The target was a bacterial mRNA interferase: MKEDWIYKRGDLYYANLNPYFGSEQGGTRPVLVLQNNVGNFFCPTLIVAPLTSKWIKKKEQPTHYALESVPELGLKSVVLLEQIKTIDKRRVLSYIGRVSREEMRAIDDALQVSLDIHIPEEMEAP

The starting binder was a nanobody, numbered sequentially along its chain: EVQLVESGGGVVQPGGSLRLSCVASRIIVSENYMAWYRQTPGNQRDWLATIDNDGIISYADSVKGRFTVSRDNAKNTVYLQMNSLRPEDTALYYCRDMTYNYWGQGTLVTVSS

A model of the two together, with the target as the first chain:
Amino acid sequence: MKEDWIYKRGDLYYANLNPYFGSEQGGTRPVLVLQNNVGNFFCPTLIVAPLTSKWIKKKEQPTHYALESVPELGLKSVVLLEQIKTIDKRRVLSYIGRVSREEMRAIDDALQVSLDIHIPEEMEAP
Amino acid sequence: EVQLVESGGGVVQPGGSLRLSCVASRIIVSENYMAWYRQTPGNQRDWLATIDNDGIISYADSVKGRFTVSRDNAKNTVYLQMNSLRPEDTALYYCRDMTYNYWGQGTLVTVSS
């Protein structure tokens, strides 16, 4: 990425996740930025979830989300919210696109499942 | 630095076949997400197919069943086999490395009687 690039929550990038071990989703693959935009601006790192295309024939899980709003992916892909990781911005290779606001809300539900987070109803109001 | 060179375009009759090649330098096609696009004059480039680093392939509905992507890792080459060609397949065809966002120069395919 160019040095003055601005990262945003909901952005998709190709990133190099090597090396990896065992069941980790590694290799060069799409990642979804989950970090808040203050962190995206100031930190040298991003908090991301990897995508995979291998799941298509697998049983759906509550920490998985199948993306539909980013045609630039070119592959039917699923976000793996159980495999969140912190990466250095230098791992980012190229920009893909941005996930819609509607899908990000659904992704947030899967994140809450993955991290066992419960948000009180009074705090969920617009 | 990175070069993607498409070849195999030409003139063919409706119902015919062509095989396009994309030879890559300074990247390894089997480690990257590689794609084929096409473009008609005055229009955006249309996505046709992607092959990921695990060999999983996806196709646009307009070409599914007629076009096949493959690769030869020893030759660092991605192929597009185009069968049952139609006049609307007439376009400039591009190879793309999606991982690093590099484009080839394109190869022209003309389908006419």

All structures and effects on binding were a prediction model's presumably reasonable guesses, and none was measured.

The first candidate, D54Q with M98R, came out about level with the starting nanobody in the prediction. Q54 still lay against target K54 but lost the salt bridge. R98 kept the contact with target Y14 and added hydrogen bonds to the backbone of target E72 and L73, while binder S58 gained one to target G74. Gains and losses may have cancelled, and the start remained the incumbent.

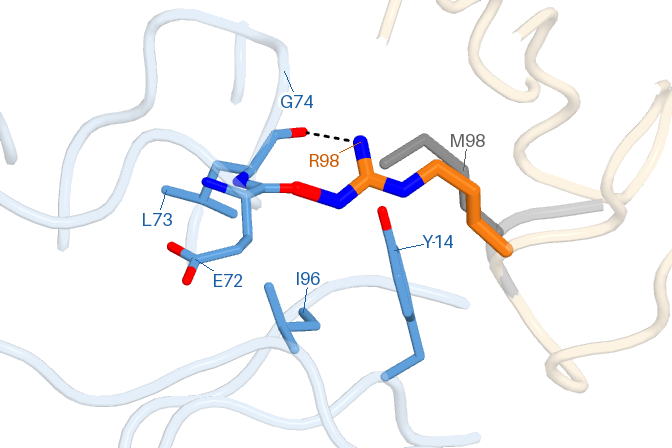
M98R, with the old side chain gray, the new one orange, and target Y14, E72, L73, G74 and I96 blue. These views use one predicted model apiece and draw its polar contacts as dashes; the text goes by what most predictions agree on, which may be fewer bonds.

Y33L with Y100H came out far behind. Binder Y33 had rested against target Y14, P30 and L75, and Y100 against target L93. The model could not place this candidate reliably, but leucine may have been too small to replace a ring spanning three residues.

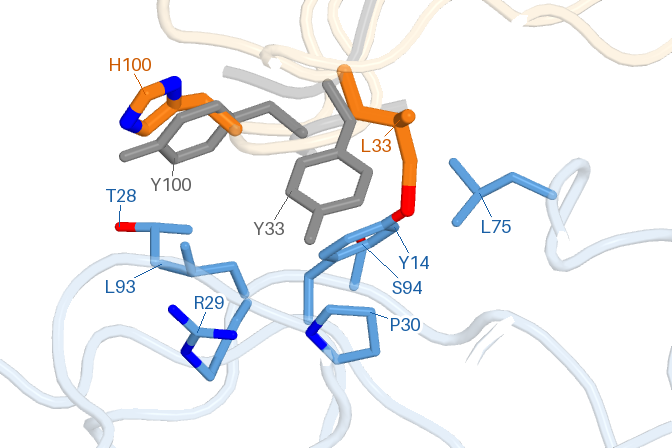
Y33L and Y100H near target Y14, P30, L75 and L93.

Combining Y33R, T50S and I57V put the nanobody behind in the prediction, with no dependable binding mode. All three original residues had touched target L75, though I57 only faintly. Adding a charge and trimming two side chains plausibly suited that hydrophobic spot poorly.

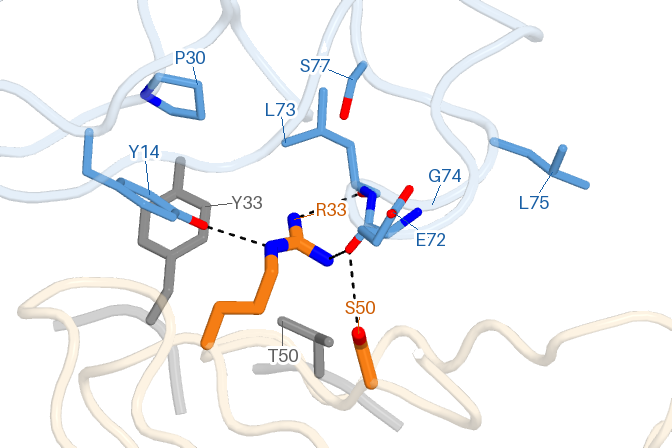
Y33R and T50S beside target Y14, P30 and L75.

S58T alone also came out behind. Serine had sat against target L75, and threonine added just a methyl group. Branching close to the backbone may have been awkward there, but the complex was too uncertain to show it.

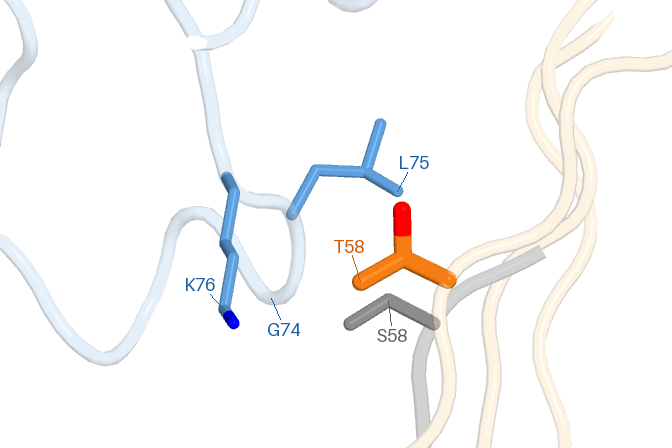
S58T with target G74, L75 and K76.

With M98V, the prediction fell far behind the incumbent and offered no trustworthy pose. Methionine had lain against target Y14, and the short, branched valine presumably could not reproduce its flexible reach toward that ring.

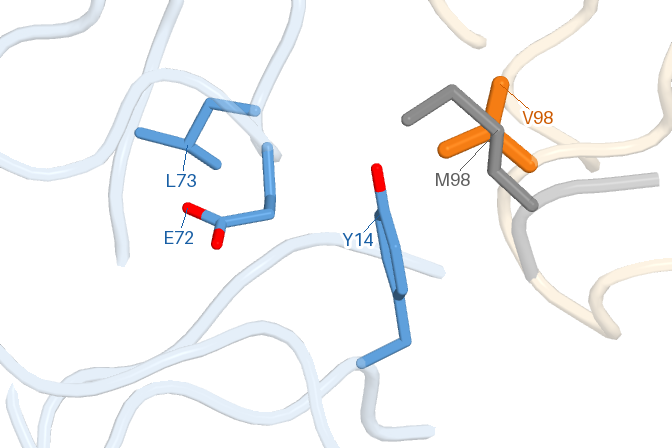
M98V near target Y14, E72 and L73.

D54E with Y100H came out ahead. Where D54 had formed a salt bridge only with target K54, the longer E54 paired with both R29 and K54 on the target and hydrogen-bonded to its T52. H100 touched target L93, as tyrosine had. The added polar contacts offered a likely explanation, although neither replacement was tested alone. Both passed into the new incumbent.

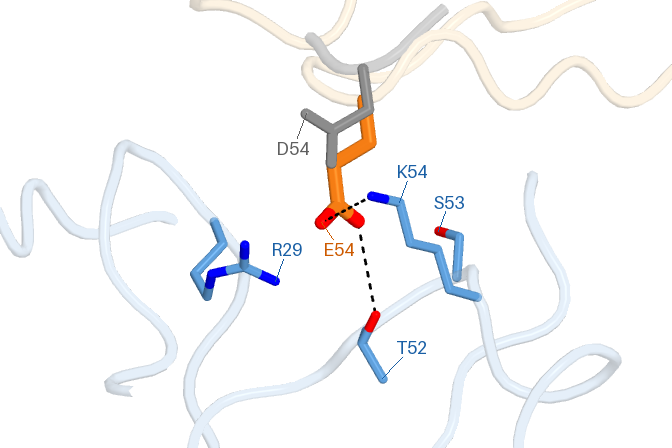
D54E among target R29, T52, S53 and K54.

D52N moved the design ahead again in the prediction and was carried forward. Asparagine kept the contact with target L75 but gave up the aspartate's hydrogen bond to target S53, so the contacts did not explain the gain. A neutral amide may have been easier to bury beside leucine than a charged group.

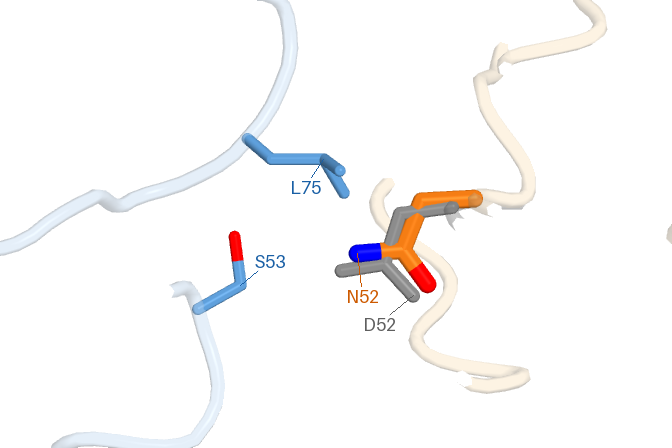
D52N with target S53 and L75.

The candidate carrying Y33F and I57V came out far behind. F33 still met target Y14, P30 and L75, and V57 grazed target L75 as isoleucine had. The unchanged contacts left the drop unexplained, and the loss of the tyrosine hydroxyl could not be separated from the shortening at binder position 57.

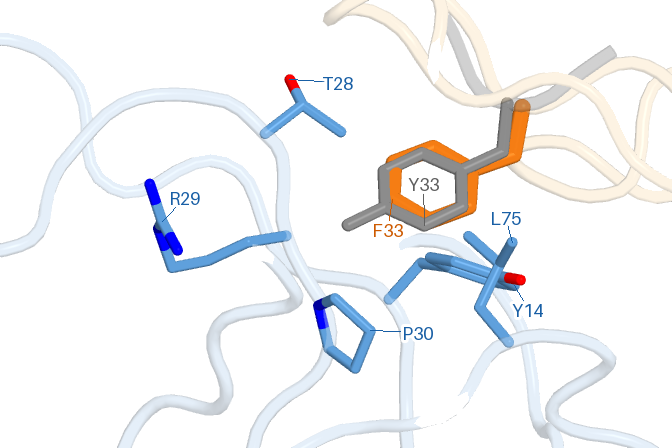
Y33F beside target Y14, P30 and L75.

Y33F, N53F and I56V together landed far behind in the prediction, without a credible placement. Besides losing the Y33 hydroxyl, the binder gave up the N53 amide that had hydrogen-bonded to the backbone of target T28, and shortened a side chain that had leaned on target S53 and K54. Any of these could have contributed.

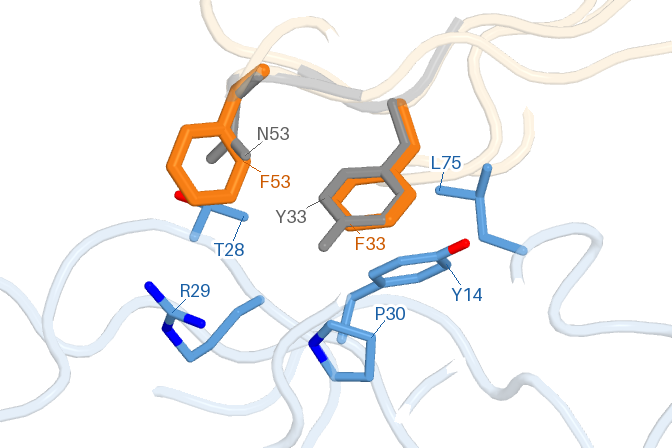
Y33F and N53F near target Y14, T28, P30 and L75.

A candidate with I57L, S58E and M98K came out behind. E58 extended its contact from target L75 to G74, and K98 added hydrogen bonds to the backbone of target E72 and L73. L57 remained marginal, but neighbouring binder I56 lost its contact with target K54. That loss may have reflected a disturbance that outweighed the gains.

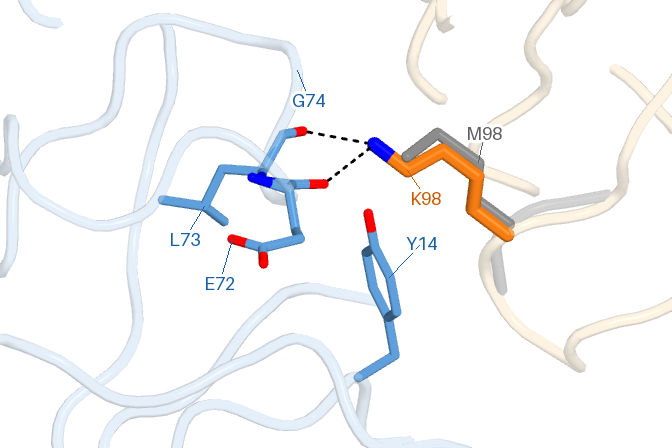
M98K with target Y14, E72, L73 and G74.

E54D, M98I and H100Y left the design far behind, its position on the target unresolved. In the incumbent, E54 had paired with target R29, M98 had met target Y14, and H100 had only brushed target L93 and S94. Two replacements merely restored starting residues, so suspicion fell on isoleucine, branched like the earlier valine, though its effect was not isolated.

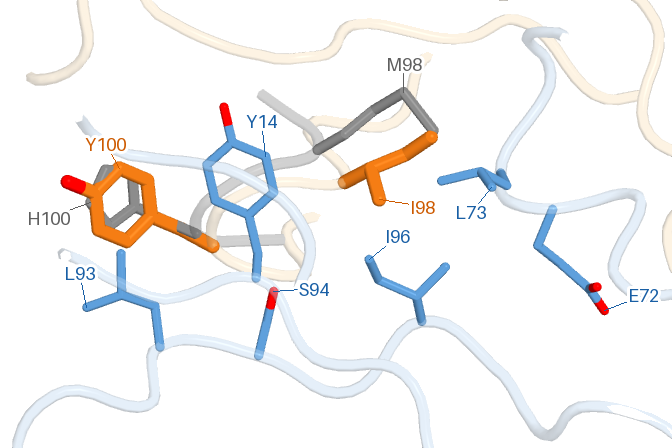
M98I and H100Y near target Y14, L93 and S94.

For Y33K with S58V, the prediction again came out far behind and settled on no reliable arrangement. Lysine replaced the ring that had covered target Y14, P30 and L75 with a charged chain. Valine put a branched side chain where serine had met target L75, echoing S58T. Either could have spoiled the fit.

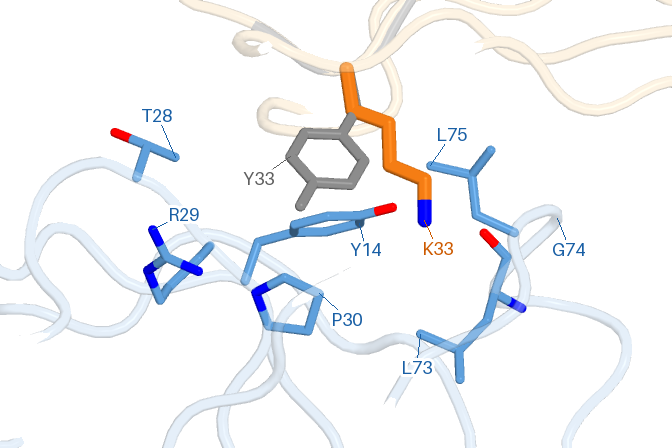
Y33K, laid onto the earlier design's pose, with target Y14, P30 and L75.

Y33V with S58W finished far behind the incumbent. V33 retained only target Y14, while W58 lay along target E72, L73 and G74 and hydrogen-bonded to the backbone of target P71 and E72. The nanobody shifted: its W47 and T50 found new partners around target E72, and its T50 and N52 lost target L75. The new contacts apparently did not compensate for leaving that leucine.

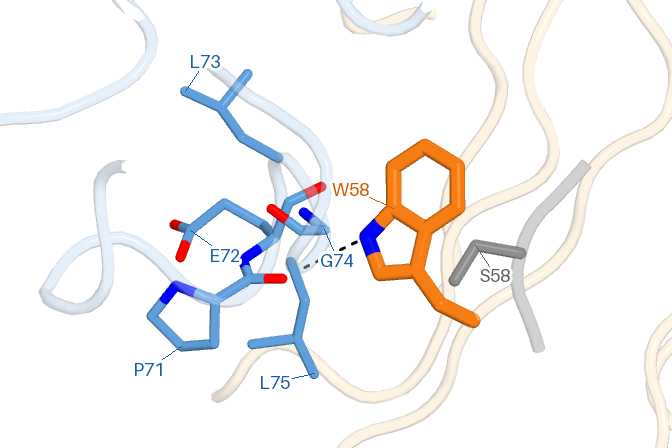
S58W alongside target P71 through L75.

The single replacement E54R came out far behind in the prediction. Glutamate had formed a salt bridge with target R29 and rested against target K54. Arginine lost both and brought a positive charge close to R29, making repulsion the likely cause.

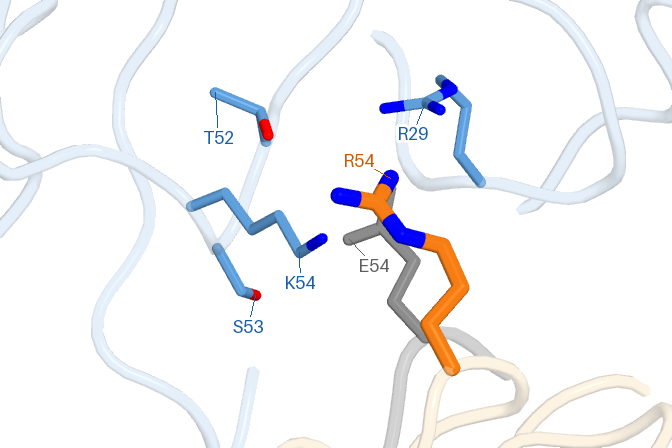
E54R with target R29, T52, S53 and K54.

Together, Y33F, I57T and S58N fell behind. F33 kept the tyrosine's partners and added target R29, T57 still only skimmed target L75, and N58 gained a hydrogen bond to the backbone of target G74. These richer contacts did not account for the result, though once again a candidate lacking Y33 had trailed.

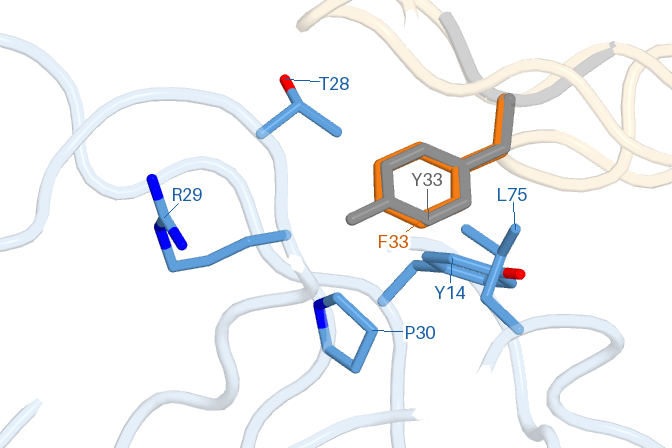
Y33F among target Y14, R29, P30 and L75.

E54D, S58E and M98K came out ahead in the prediction, and all three entered the incumbent. D54 formed its salt bridge with target K54 in place of R29. E58 spread across target G74, L75 and K76, and binder T50 also reached target G74. K98 preserved the contact with target Y14 while hydrogen-bonding to the backbone of target E72 and L73, as suits a long chain with an amine tip. S58E and M98K had earlier trailed when accompanied by I57L instead of E54D, so their value seemed to depend on context.

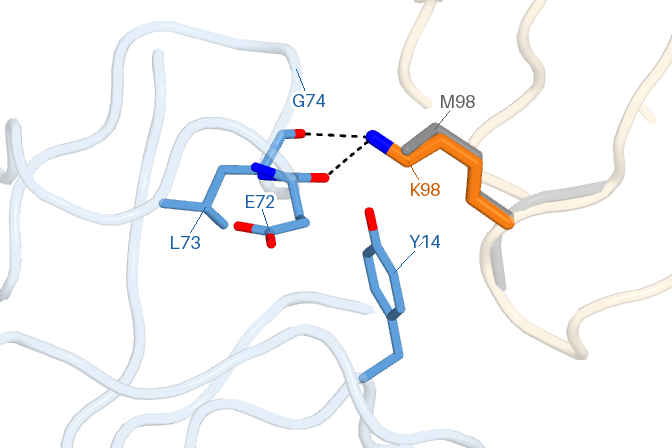
M98K beside target Y14, E72, L73 and G74.

N52V dropped far behind this incumbent, and the model found no convincing pose. Asparagine had touched target L75, but a more hydrophobic residue did not help. Since both aspartate and asparagine had been accommodated, their shape or polarity probably mattered.

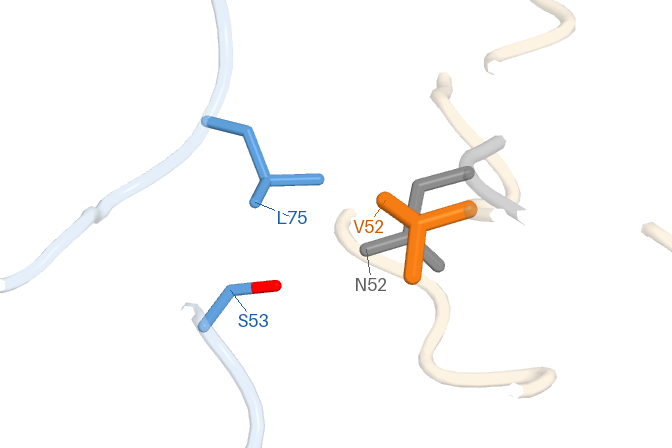
N52V near target S53 and L75.

Pairing N53D with D54S put the candidate far behind in the prediction. D53 lost the hydrogen bond to the backbone of target T28, perhaps because aspartate lacks the amide's donor. S54 lost the salt bridge to target K54, and both residues were left scarcely in contact.

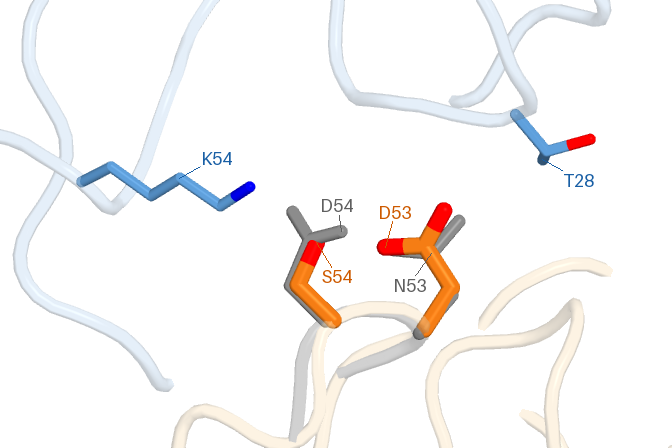
N53D and D54S with target T28 and K54.

The combination of E58S, K98E and N101D came out far behind. S58 retained only target L75, and binder T50 lost target G74. E98 gained a hydrogen bond to target Y14 but lost those to the backbone of target E72 and L73, whose carbonyls would need a donor. D101 stayed peripheral, near target S94. The reduced hold on the target's E72 to K76 stretch was a plausible cause.

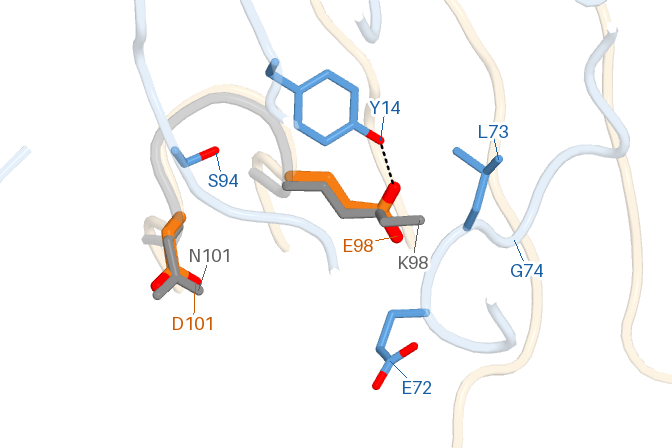
K98E and N101D near target Y14, E72, L73 and S94.

The best design overall carried D52N, S58E, M98K and Y100H, with position 54 back at aspartate. It came out far ahead of the start in the prediction, with a moderately confident interface: EVQLVESGGGVVQPGGSLRLSCVASRIIVSENYMAWYRQTPGNQRDWLATINNDGIIEYADSVKGRFTVSRDNAKNTVYLQMNSLRPEDTALYYCRDKTHNYWGQGTLVTVSS

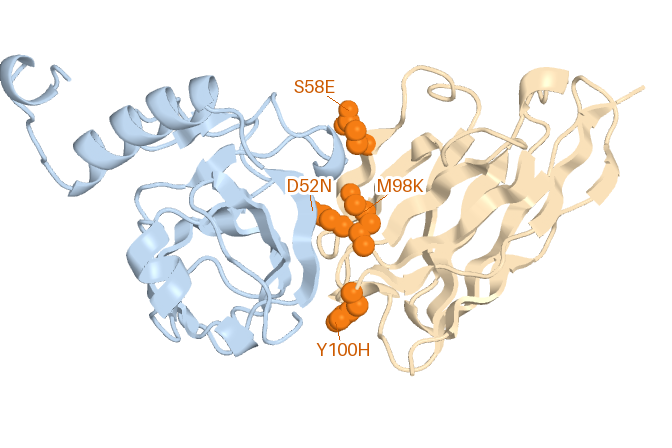
The final complex, with the target pale blue, the binder pale orange, and side chains differing from the start as orange spheres.

Against this target, the predictions favored a binder that covered the Y14, P30 and L75 patch and surrounded it with matched polar contacts. Tyrosine at binder position 33 spanned that patch, and every candidate replacing it trailed, though always with other replacements present. Binder position 98 suited a long, flexible side chain against target Y14, with lysine or arginine also donating hydrogen bonds to the nearby backbone. The favored design had asparagine at 52 beside target L75, asparagine at 53 for the backbone of target T28, and an acid at 54 facing target K54. Glutamate at 58 fitted in combination with D54 and K98.

On the binder, the predictions argued against a positive charge at 54, valine at 52 or 98, and threonine at 58. Less directly, they disfavored replacing I57, placing an acid at 53 or 98, and gaining new contacts at the expense of those with target L75.